The target, UniProt entry C3MJB8: MRIKNKIKKRIIELIELAYITARKGDLELAREYIKLAEMYSRKGRIKIPLKYKRMFCRKCYTPLITGVTERRRIRSKILIRTCLICNWQRRYVLSRNKGSNKEN

The starting antibody Fv: VH: EVQLLESGGDLVQPGGSLRLSCAASGFTFSDYYMSWVRQAPGKGLEWVSYISGSGYSTNYADSVKGRFTISRDNSQNTLYLQMNSLRVEDTAVYICARERYDFWSGYPYFDHWGQGTLVTVSS VL: DIQMTQSPSSLSASVGDRVTITCRASQSISSYLAWFQQKPGKAPKSLIYAASSLQSKVPTQFSGSGSGTDFTLTISSLQPEDFATYYCQQSYSTPLTFGGGTKVEIK

The predicted pose of the binder on its target:
């Protein structure tokens, strides 16, 4: 059994738990779960998979829930995600390369 | 091609137990939340339970809490529903459903459904 | 729990008719609403997600609208293959809930 695989599983579990906690309205506890996941990632030198990195605000660590904690706008094939807690934005350029812009 | 195939439905007496399976193929199973949805004969759809991609997080309809347990084995691409203390009102076709998260819209939805397996609870 | 009230429970229409089905949530669900089609003896088929987004390979006569509490599925010109029962479903909070269904019958 590899220690890195156990830590990576725990990171993913924390991010999933944070999202559900935020959906129930407890944003402070949800942020603590994200901060803990980030700590495990740094200490273990384990990369958080991109799909989970995109589940929370990278500035304030609030889980991003469309229409609740974030706003989304698409203009000219650019997705703009705005955290409604801290107003930080991320921009995503839609490219017509197969699979390059797809999420699960 | 995404495929979901349920099995394990049977005729059981009230108070009995049954385990349903849903075999998944054609996608990375651990990336998706999965649900069980049921449909009583001649009735509408009722959500039963979901489980997160990692299997860590679960949720249940009130009507089945404490009696049903959802689980998954990501190494075998299989979703399970353990049903205990079955009642006549649990009679239904049980259908597994895959939840897709659409990154560009930010909304989840059920994008694939199995054909279902019939559970009949009758004396 | 969020109750989804769907109306009408059934309707009859002719090929070519415009059909409108409504779904009301007991509280705001933003745009966490999906529409499904189900034919007798078959699994449900996803039509609309995020209240108004048409799923791939779904014919363009289907459209969805609404946000908050009031949602509409529209079939702009009913085709013979559109005879089915239609369900709305919210994914805003657990328990996830469906409307009671609308059976669309061809006259």

The site combined a helical face (Glu16, Leu17, Ile20, Arg23, Lys24), a loop around Thr66 and strands carrying Arg72, Leu79 and Tyr92. Antibody residues are labelled heavy or light, all others belong to the target, and numbering is sequential along each chain. Nothing was measured, so every structure and outcome here is a computational prediction. Each variant was compared with the reference, the best design up to that point.

Tyrosine in place of heavy Ser105 underperformed in silico. The ring only grazed Thr66 and Arg72, as the serine had, while heavy Phe103 lost contact with Arg81 and heavy Trp104 with Leu79. The extra bulk may have unsettled these neighbours.

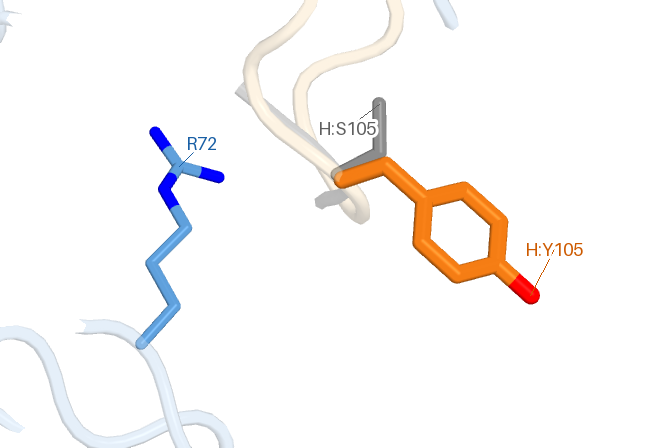
Tyrosine (orange) in place of heavy Ser105 (gray), with target Arg72 in blue. Only one of the repeated predictions is pictured each time, with dashes for its possible hydrogen bonds; the discussion ignores those that don't recur across predictions.

Aspartate in place of heavy Arg100, with arginine in place of light Leu54, left the ranking about the same. The aspartate formed a salt bridge with Lys102 in the target's C-terminal tail, but some packing on Arg81 and Thr66 was lost. Light position 54 had no lasting contact either way.

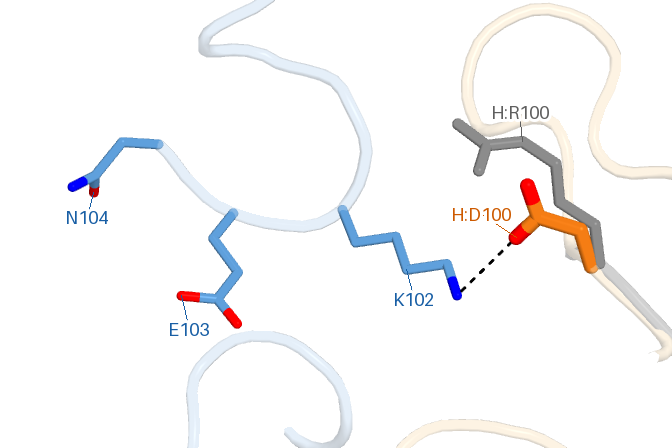
Aspartate in place of heavy Arg100, with target Lys102, Glu103 and Asn104.

For tyrosine in place of light Thr94, the predicted effect was neutral. The ring reached Ile20, which the threonine had not, yet that added hydrophobic contact brought no clear benefit.

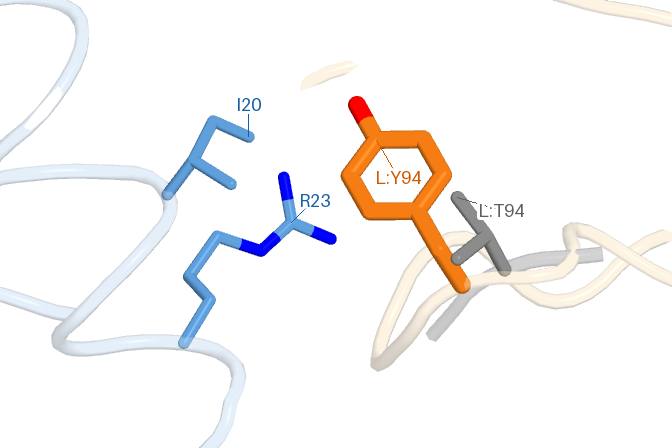
Tyrosine in place of light Thr94, with target Ile20 and Arg23.

A variant with aspartate in place of heavy Asn59, tyrosine in place of heavy Pro108 and arginine in place of light Leu54 ranked higher and became the reference. None of the old residues had steadily touched the target. Now heavy Asp59 made a salt bridge with Lys24, heavy Tyr108 brushed Tyr19, and light Arg54 stayed out of contact. The charge pair seemed the likeliest contributor, though it was not tested alone.

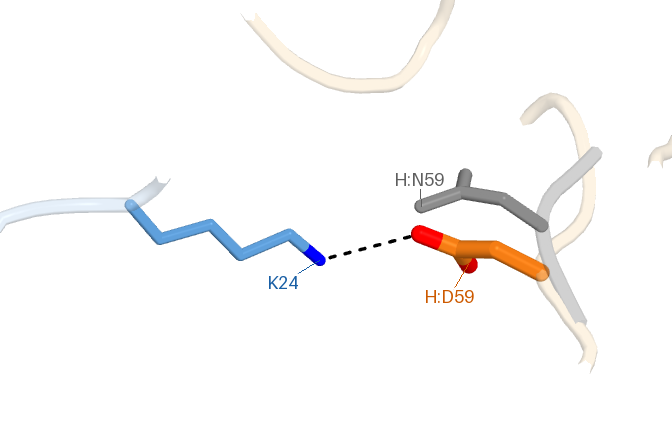
Aspartate in place of heavy Asn59, with target Lys24.

Arginines in place of heavy Ser52 and heavy Ser54 had a strongly negative predicted effect. Both serines had hydrogen-bonded to Glu16, and both bonds disappeared, along with one from heavy Ser57. Heavy Arg52 merely skimmed Glu16, and heavy Arg54 the tail. Despite their complementary charge, the arginines were probably too long for a spot that suited small hydroxyl side chains.

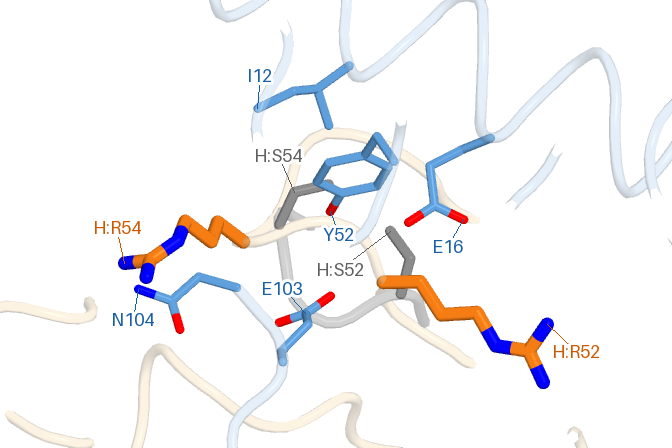
Arginines in place of heavy Ser52 and heavy Ser54, with target Ile12, Glu16, Tyr52, Glu103 and Asn104.

Alanine in place of heavy Tyr33, plus aspartate in place of heavy Arg100, outperformed the reference in silico, and both were kept. The old residues had touched Glu16 faintly and packed against Asn101, respectively, whereas neither new one held a contact. Elsewhere, heavy Tyr50 settled onto Ile20, and heavy Ser52 and heavy Ser54 engaged Glu16 more fully, although heavy Ser57 lost its bond there. The benefit may therefore have been indirect.

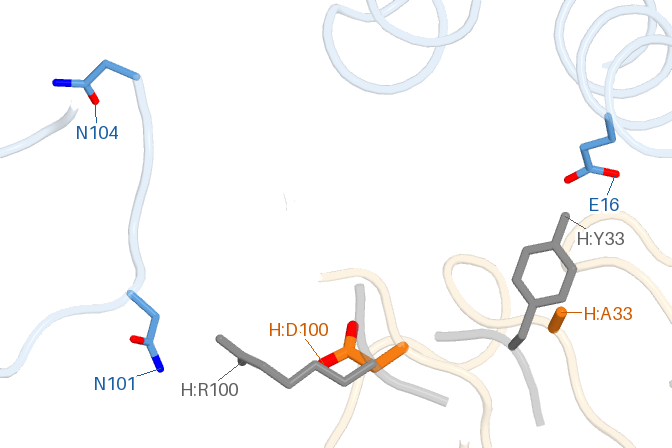
Alanine in place of heavy Tyr33 and aspartate in place of heavy Arg100, with target Glu16, Asn101 and Asn104.

Tryptophan in place of heavy Tyr50 and tyrosine in place of light Thr94 ranked about level with the reference. Light Tyr94 picked up Ile20 while heavy position 50 let go of it, apparently an even trade.

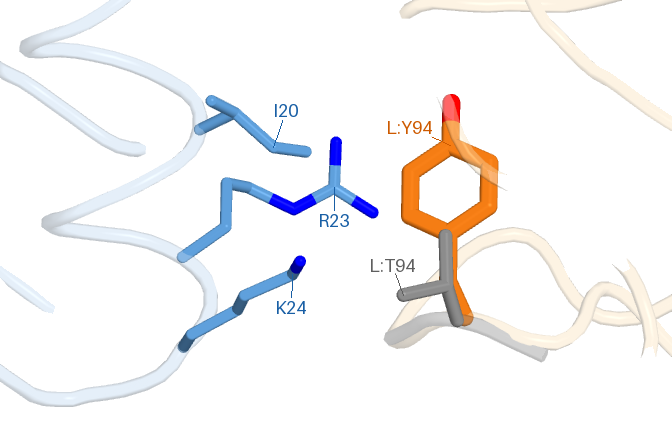
Tyrosine in place of light Thr94, with target Ile20, Arg23 and Lys24.

Pairing tryptophan in place of heavy Tyr50 with glycine in place of light Ser91 also made little predicted difference. The tryptophan touched Ile20 more loosely than the tyrosine had. Light position 91 kept its hydrogen bond to Arg23, which ran through the antibody backbone and so needed no side chain.

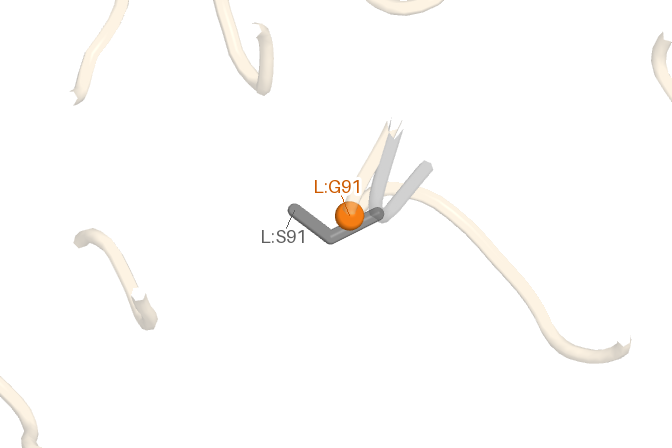
Glycine in place of light Ser91, with no target residue near enough to show.

Tryptophan in place of heavy Tyr50, this time with threonine in place of heavy Ser57, ranked slightly higher and became the reference. The tryptophan retained packing against Ile20. Where the serine had only skirted the helix, threonine hydrogen-bonded to Glu16 and rested against Glu16 and Ile20. Its extra methyl group plausibly helped, since the earlier tryptophan variants had been neutral.

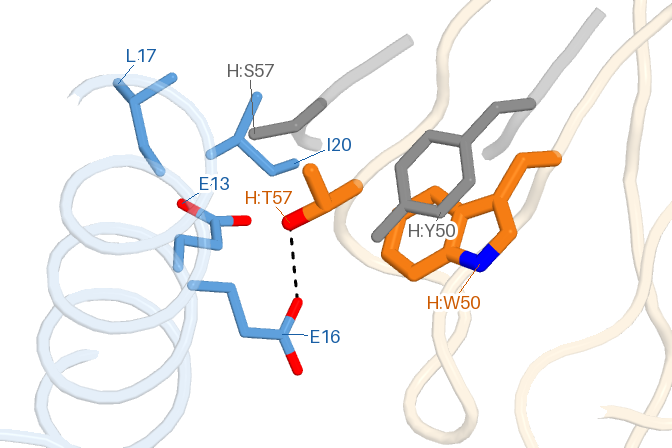
Threonine in place of heavy Ser57 and tryptophan in place of heavy Tyr50, with target Glu13, Glu16, Leu17 and Ile20.

With histidine in place of heavy Ser52 and serine in place of heavy Thr57, the design ranked lower. Both positions still hydrogen-bonded to Glu16, and the histidine also packed against it, but heavy position 57 lost Ile20. Either that loss or crowding by the ring could have been responsible.

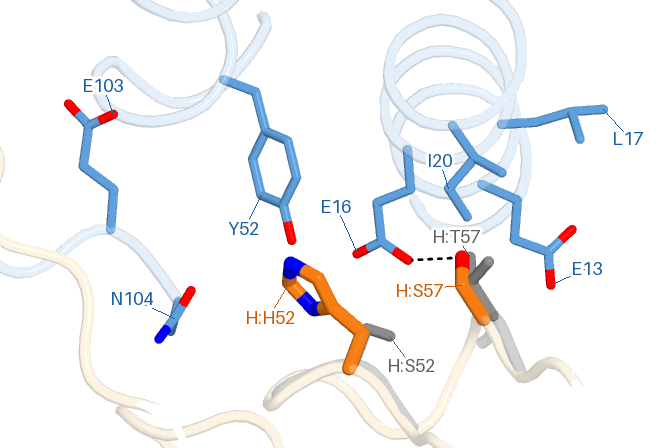
Histidine in place of heavy Ser52 and serine in place of heavy Thr57, with target Glu13, Glu16, Leu17, Ile20, Tyr52, Glu103 and Asn104.

Serine in place of heavy Thr57, alongside aspartate in place of light Ser31, was neutral in silico. The serine gave up threonine's hydrogen bond and packing, while light position 31 remained off the interface. New contacts with Lys51 and Lys102 may have compensated, but the result pointed to histidine as the likelier problem in the previous variant.

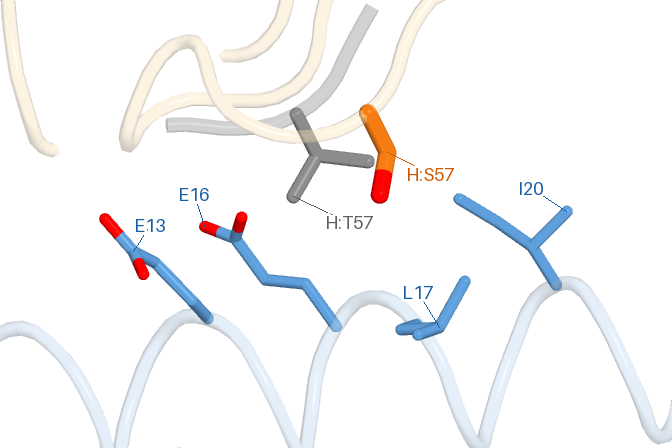
Serine in place of heavy Thr57, with target Glu13, Glu16, Leu17 and Ile20.

On its own, serine in place of heavy Asp100 hardly moved the ranking. It hydrogen-bonded to the Asn101 backbone, where the aspartate had lacked a partner, and heavy Asp31 gained a salt bridge with Lys102. Again, extra tail contacts brought no evident reward.

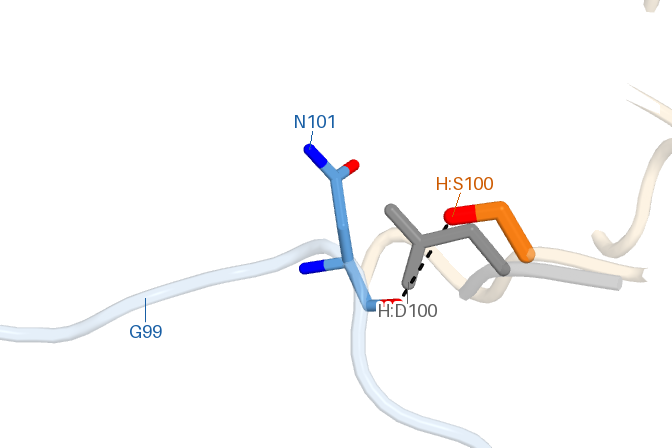
Serine in place of heavy Asp100, with target Gly99 and Asn101.

Valine in place of heavy Thr57, serine in place of heavy Asp100 and aspartate in place of heavy Tyr108 together had a positive predicted effect, and all were carried forward. Valine, shaped like threonine but nonpolar, gave up the Glu16 hydrogen bond and extended its packing to Leu17. Heavy position 108 exchanged contact with Tyr19 for a salt bridge to Arg23, against which light Tyr92 and light Ser93 now also packed. Heavy Ser100 had no stable contact and had been neutral alone, so the gain probably came from one or both of the other mutations.

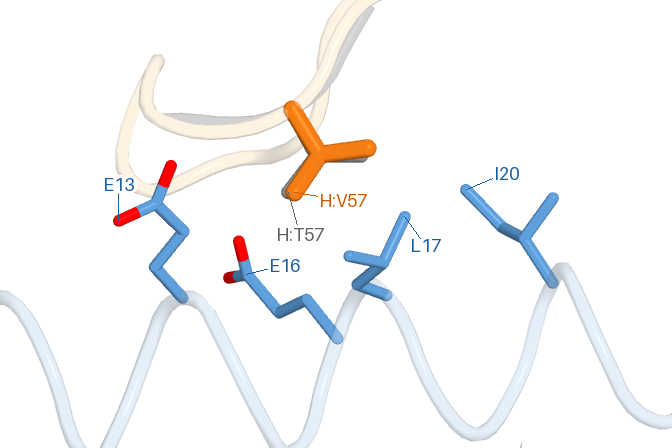
Valine in place of heavy Thr57, with target Glu13, Glu16, Leu17 and Ile20.

Aspartate in place of heavy Ser100 with glutamine in place of heavy Ser105 roughly tied with the reference. The aspartate gained contacts with Asn101 and Lys102, and the glutamine stayed as marginal to Thr66 and Arg72 as the serine had been. Meanwhile, some packing on Ile20, Arg23 and Arg81 slipped away.

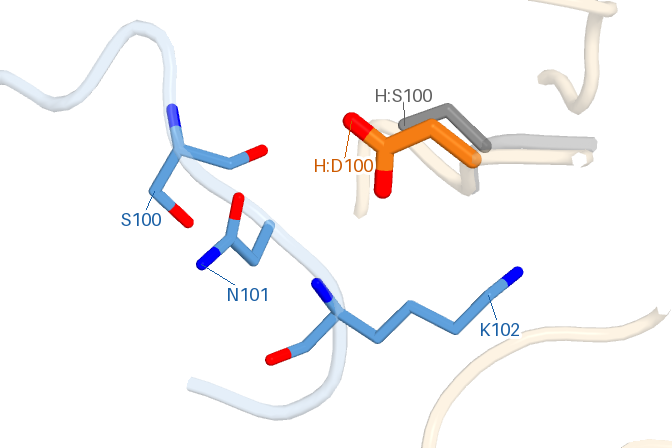
Aspartate in place of heavy Ser100, with target Ser100, Asn101 and Lys102.

The best design was thus the variant that introduced heavy Val57, and it ranked far higher than the start in silico. It differed by heavy Ala33, Trp50, Val57, Asp59, Ser100 and Asp108, plus light Arg54.

Its sequence: VH: EVQLLESGGDLVQPGGSLRLSCAASGFTFSDYAMSWVRQAPGKGLEWVSWISGSGYVTDYADSVKGRFTISRDNSQNTLYLQMNSLRVEDTAVYICARESYDFWSGYDYFDHWGQGTLVTVSS VL: DIQMTQSPSSLSASVGDRVTITCRASQSISSYLAWFQQKPGKAPKSLIYAASSRQSKVPTQFSGSGSGTDFTLTISSLQPEDFATYYCQQSYSTPLTFGGGTKVEIK

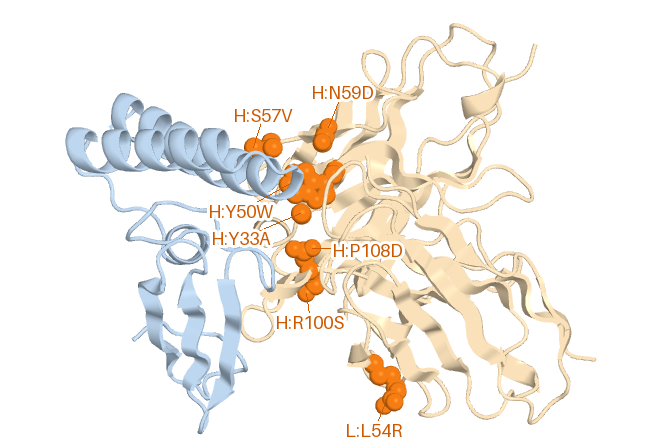
The final complex, with the target pale blue, the antibody pale orange and the side chains changed from the start as orange spheres.

Overall, the predictions favored matching the target's helical face: small hydroxyl side chains at heavy 52 and 54 for Glu16, an aromatic at heavy 50 and a compact branched residue at heavy 57 for the Leu17 and Ile20 patch, and aspartates at heavy 59 and 108 for Lys24 and Arg23. The gains all came from combined mutations, so individual credit remained an inference.

The favored designs also kept heavy Phe103 and heavy Trp104 against the strands, with backbone hydrogen bonds to Arg72, and similar bonds from heavy Gly106 to Thr66 and from light Ser91 and light Tyr92 to Arg23. The predictions argued against bulky residues at heavy 52 and 54 and tyrosine at heavy 105, and offered little reason to chase contacts with the target's tail.